The target is a MarR family transcriptional regulator from Alcaligenaceae.

Target sequence: MTTVRNTGKEEHEDILSMTRQVHFSLLRTQDEVLAPLGLTAGQWMPLVLVSAGMASTPAELASLSDIDAGSMTRTLDRLESKSLVCRVRSIEDRRVVNITLTVKGVAVAHRVPHAVGRVLSKHLQGFSQDESTLLCRYLTRMIVNGRDDRQLTNR

Starting nanobody, numbered sequentially along the chain: EVQLVESGGGLVQAGGSLRLSCAASGFTFSNPIAYWYRQAPGKEREWVAAIDSSDNIAYADSVKGRFTISRDNSKNTVYLQMNSLKPEDTAVYYCNVKVITERGEILNYWGQGTQVTVSS

All structures and binding outcomes described here are computational predictions, not experimental measurements.

## Variant 1: N31D

N31D puts a negative charge in the binder's CDR1, where N31 has no steady contact with the target. The variant ranks worse than the starting sequence, which remains the parent sequence. The calculation cannot place the variant reliably on the target, and the old contacts do not explain why.

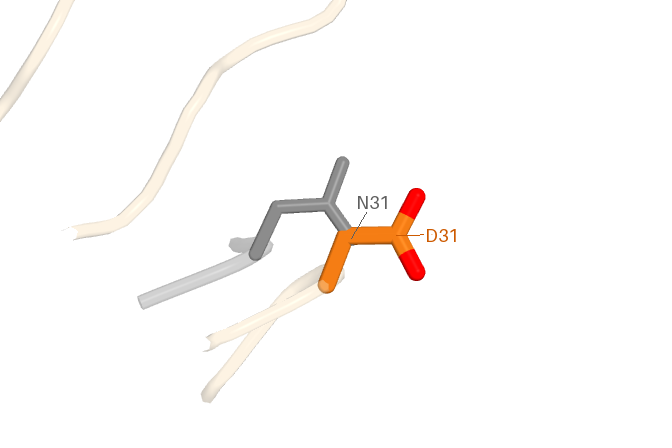
N31D, with the old side chain gray and the new one orange; target residues are blue in close-ups, but none is near enough to appear here. Only one of the repeated predictions is pictured each time, with dashes for its possible hydrogen bonds; the text counts only contacts that most of the models share.

## Variant 2: Y35N

Y35, also in CDR1, rests against target V106, and Y35N replaces its ring with a small amide. Predicted binding is stronger, so Y35N enters the parent sequence.

N35 only grazes target V106, and binder A50 loosens its contact with target V103. In exchange, binder I33 meets target T102, and framework Y37 both packs against target H110 and hydrogen-bonds to it. Removing the bulky ring probably lets these neighbors settle closer.

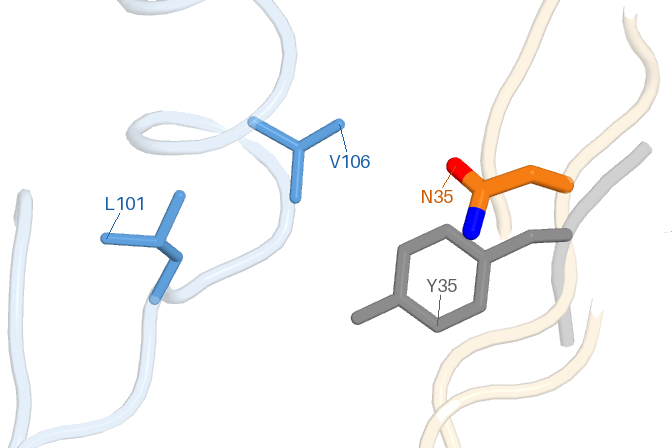
Y35N beside target L101 and V106.

## Variant 3: K98F and E102W

Two charged CDR3 residues become aromatic: K98, which brushes target S51, and E102, which skims the target loop of S90, I91 and E92. The pair is strongly disfavored by the calculation and is dropped. No dependable binding arrangement emerges. Large rings may fit poorly at this mostly polar edge, though either change could be responsible.

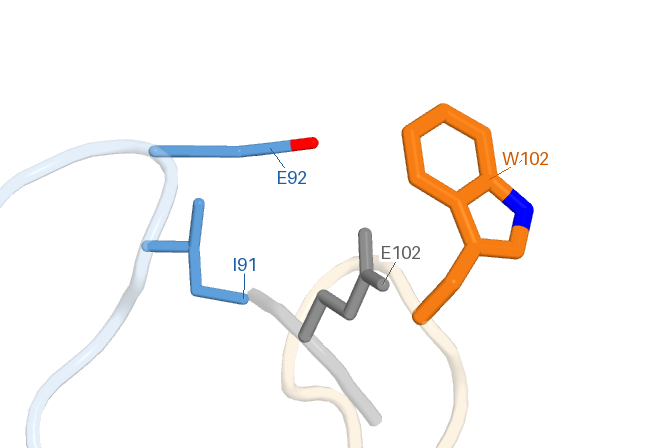
E102W laid onto the parent's pose, near target I91 and E92.

## Variant 4: N56L

In CDR2, N56 lies against target V103, and N56L makes it a hydrophobic residue of similar size. The variant comes out far behind in the prediction, so N56 stays. The model no longer settles on a convincing complex. Leucine is usually a good partner for valine, so the amide may matter for another reason, such as shaping the loop or facing water.

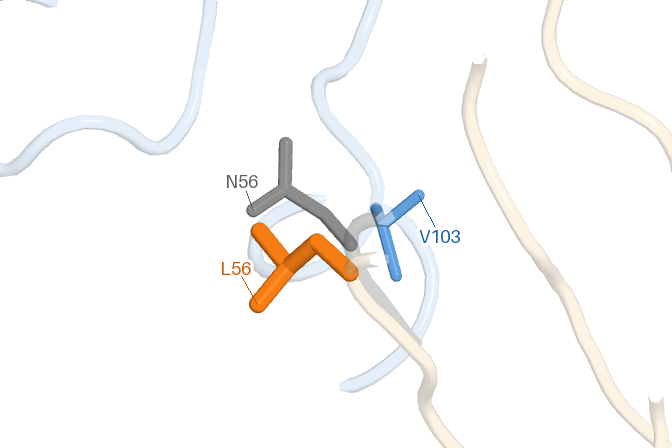
N56L next to target V103.

## Variant 5: A50S and E102D

A50S adds a hydroxyl in CDR2, where A50 lightly contacts target V103 and V106. E102D shortens the CDR3 acid that skims target S90, I91 and E92. Predicted binding is weaker, and neither change is kept.

S50 sits more firmly against target V103, while D102 retains only a faint contact with target I91. A hydroxyl beside a hydrophobic surface could be costly, as could the acid's shorter reach.

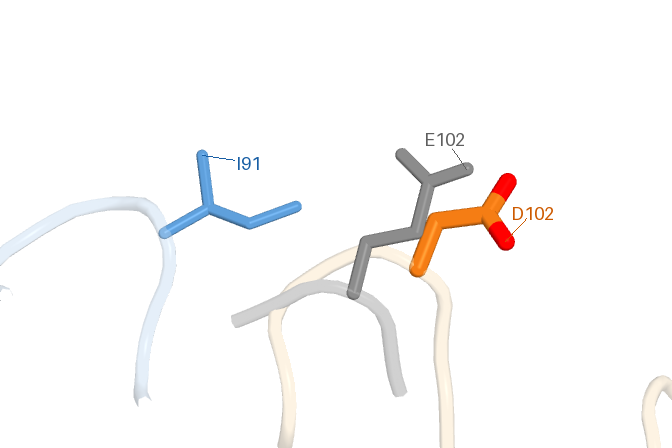
E102D near target I91, with the parent laid onto the new pose.

## Variant 6: A58L and R103S

A58L enlarges a CDR2 residue that just reaches target V103 and A107, while R103S removes a CDR3 arginine lying against target E92. This variant ranks far worse and is set aside. Its position on the target is uncertain. Leucine may crowd the target helix, and serine gives up a positive charge beside an acid, but the two effects cannot be separated.

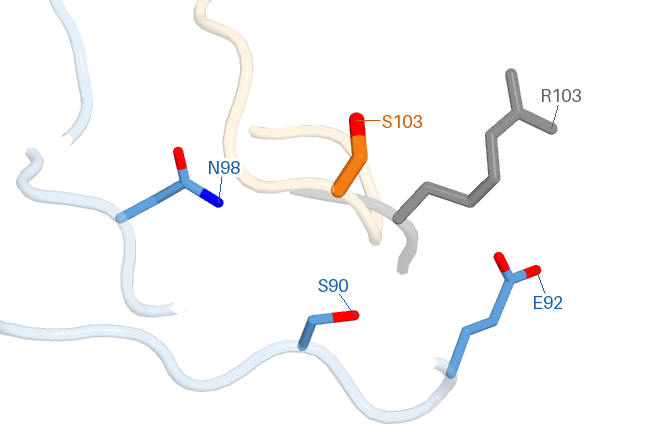
R103S laid onto the parent's pose, with target S90, E92 and N98.

## Variant 7: D52I

D52 in CDR2 presses against target V103, and D52I trades its carboxylate for a branched hydrocarbon. The result is expected to be a much weaker binder, so D52 remains. No reliable complex is found. As at binder position 56, a hydrophobic partner does not guarantee that a hydrophobic replacement helps; aspartate may be supporting the shape of CDR2.

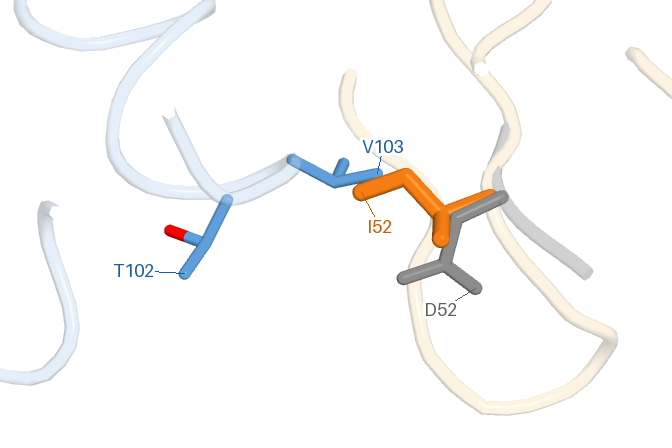
D52I laid onto the parent's pose, beside target T102 and V103.

## Variant 8: N35K and Y59L

N35K places a long, charged side chain where the binder grazes target V106. Y59L alters a CDR2 residue whose backbone hydrogen-bonds to target R111. The calculation strongly disfavors the pair, and the parent sequence stands.

The variant has no trustworthy placement. Lysine may bring bulk and charge too near the valine. Leucine can still make a backbone hydrogen bond, but losing the ring could shift that backbone.

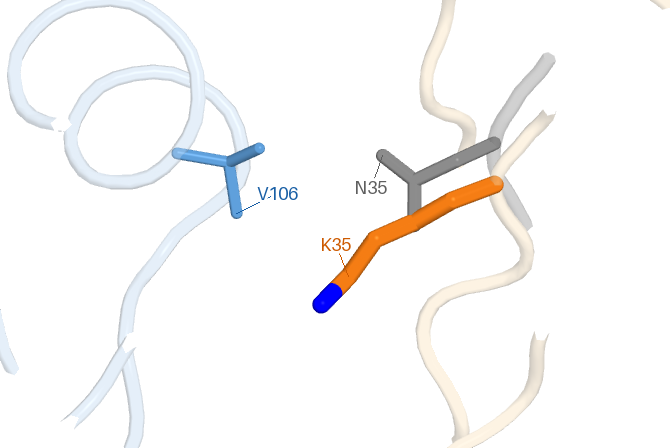
N35K beside target V106.

## Variant 9: A58G and R103G

Glycine replaces both binder A58, in light contact with target V103 and A107, and binder R103, which leans on target E92. The variant ranks worse and is not carried forward.

G58 only brushes target V103. G103 forms a backbone-to-backbone hydrogen bond with target I91, but the contact with E92 is gone. That bond may not repay the lost side-chain contacts and the added flexibility of two glycines.

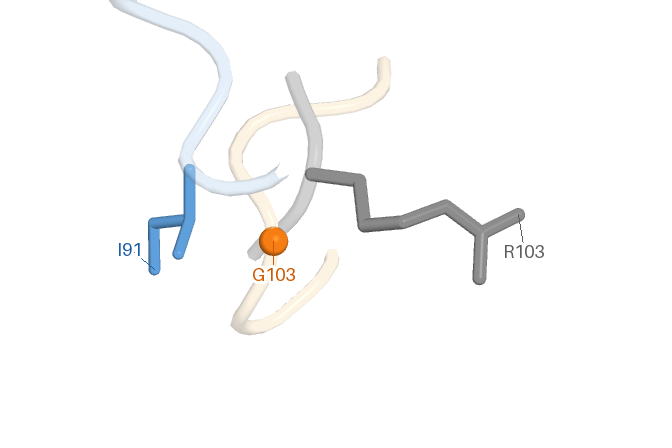
R103G near target I91, with the parent laid onto the new pose.

## Variant 10: I33V and I51M

I33V trims a CDR1 residue nestled against target T102 and V103. I51M changes a CDR2 residue that only just reaches target V103. Together they come out behind in the prediction, and both isoleucines stay.

V33 keeps just a glancing contact with target V103, and M51 remains peripheral. Binder G104 also loses its backbone hydrogen bond to target N98. Reduced packing at position 33 is a plausible cause, although I51M may contribute.

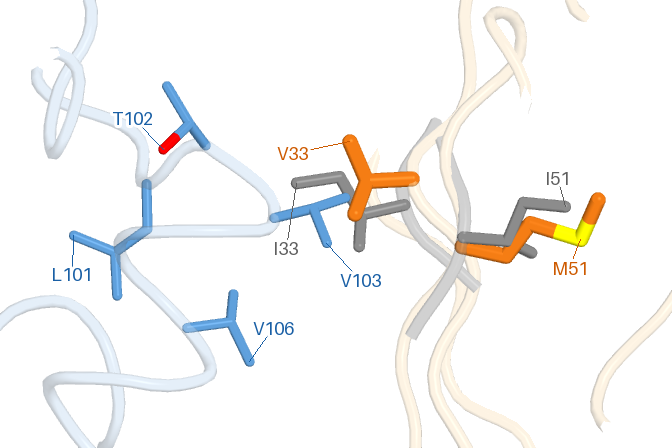
I33V and I51M with target L101, T102, V103 and V106.

## Variant 11: G104R and L107M

Both changes are in CDR3. G104R adds a long side chain where the backbone hydrogen-bonds to target N98, and L107M alters a residue with no lasting target contact. The pair is favored by the calculation, and both join the parent sequence.

R104 lies against target V88 and I91, while M107 stays out of contact. Arginine's hydrocarbon stem can cover such hydrophobic residues, which may explain the gain, though the change is not tested alone. The gain comes despite binder E105 now sitting near the like-charged target E92.

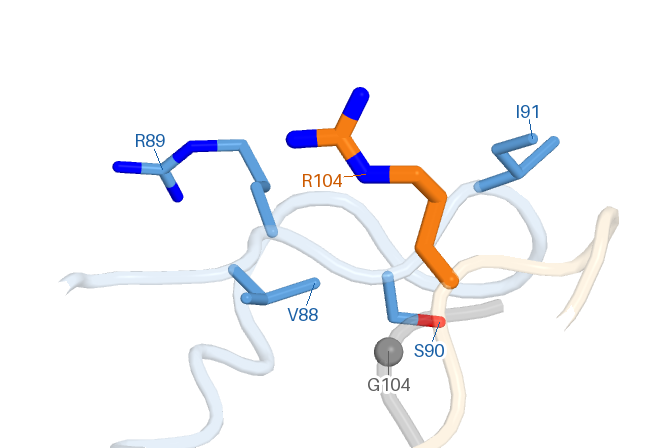
G104R with target V88, R89, S90 and I91, the parent laid onto the new pose.

## Variant 12: D52S and N56D

Binder D52 and N56 both rest on target V103, and D52S with N56D effectively moves the negative charge from one to the other. Predicted binding is much weaker, so the pair is discarded. The calculation finds no dependable arrangement. Both replacements are small and polar, which suggests that polarity alone is not enough here and that exact geometry or charge placement matters.

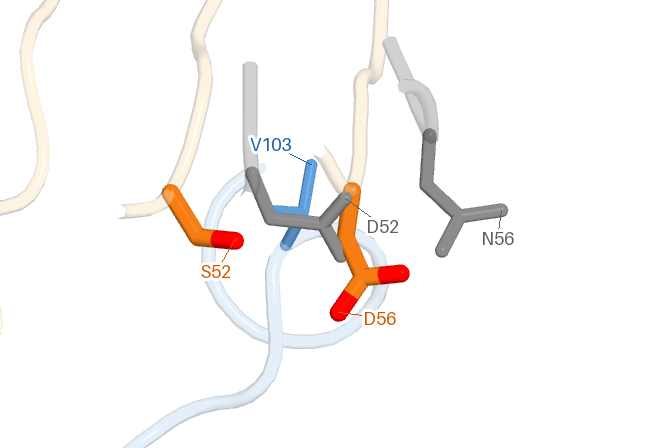
D52S and N56D beside target V103.

## Variant 13: P32F and I106V

P32F replaces a CDR1 proline that has no steady target contact. I106V shortens a CDR3 residue lying across target N98 and T100. The variant comes out ahead in the prediction, and both changes pass into the parent sequence.

Binder V106 now contacts target V88 and T100, while F32 makes no lasting contact. The smaller side chain may fit these target strands better, or replacing proline may help indirectly by reshaping CDR1.

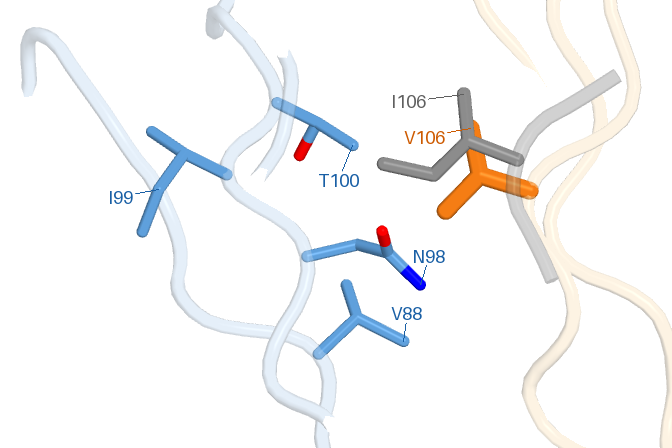
I106V with target V88, N98, I99 and T100.

## Variant 14: D52V and E105Y

D52V makes the CDR2 residue against target V103 hydrophobic, and E105Y removes the CDR3 negative charge near target E92. The variant ranks far worse, leaving the parent sequence unchanged. It cannot be positioned with confidence. Losing D52 is the likelier cause, since D52I alone behaves similarly, and any benefit from relieving the charge repulsion would be hidden.

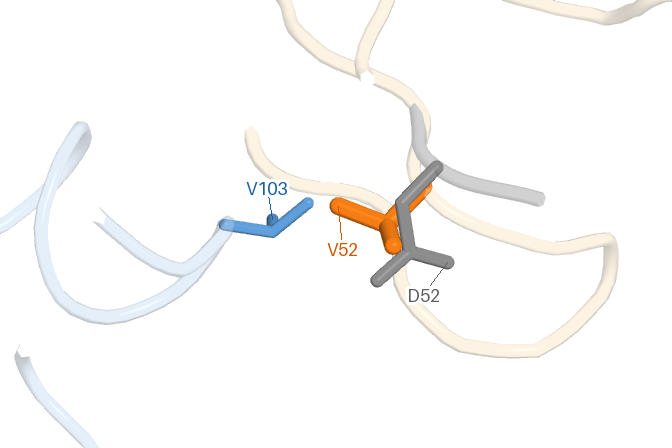
D52V laid onto the parent's pose, next to target V103.

## Variant 15: I100Y and R103S

In CDR3, I100Y enlarges a residue resting on target V88, and R103S removes an arginine that now forms a salt bridge with target E92. The variant is expected to be a far weaker binder and is not kept.

Y100 reaches both V88 and T100 of the target, but S103 merely brushes target R89. Binder R104 loses its packing against target I91, as does binder V106 against target T100. The missing salt bridge may loosen the loop, and the tyrosine may displace its neighbors.

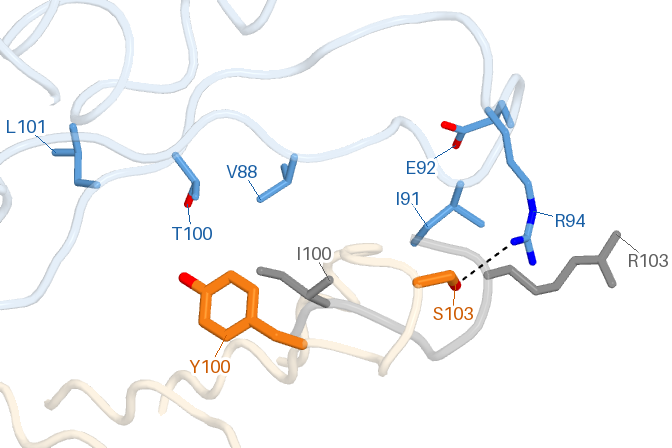
I100Y and R103S with target V88, I91, E92, R94, T100 and L101.

## The resulting design

The best design overall is variant 13, which carries P32F, Y35N, G104R, I106V and L107M. It ranks far better than the starting nanobody, and its interface is predicted with moderate confidence.

Final sequence: EVQLVESGGGLVQAGGSLRLSCAASGFTFSNFIANWYRQAPGKEREWVAAIDSSDNIAYADSVKGRFTISRDNSKNTVYLQMNSLKPEDTAVYYCNVKVITERREVMNYWGQGTQVTVSS

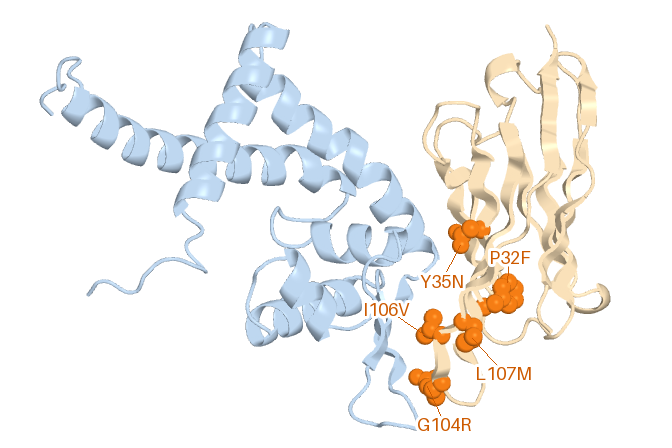
The final complex, with the target pale blue, the binder pale orange and the side chains that differ from the start as orange spheres.

## What this target wants from a binder

Around the target's helix, the predictions favor close packing with little bulk at binder position 35, where asparagine does better than tyrosine. Binder I33, A50, D52 and N56 gather around target V103. From the framework, W47 covers target V106, A107 and H110, Y37 hydrogen-bonds to target H110, and D61 forms a salt bridge with target R111, although no variant tests these framework residues.

On the target's strands and loop, the predictions favor aliphatic surface and positive charge from CDR3. Binder I100, R104 and V106 share target V88, R104 also reaches target I91, and R103 pairs with target E92. Every variant lacking R103 ranks worse, though each carries a second change.

The clearest things to avoid are hydrophobic replacements for binder D52 or N56, and shifting the charge between them. On the less certain evidence of paired changes, the predictions also favor keeping isoleucine at binder position 33 and alanine at 50 and 58, and leaving aromatic rings out of binder positions 98, 100 and 102.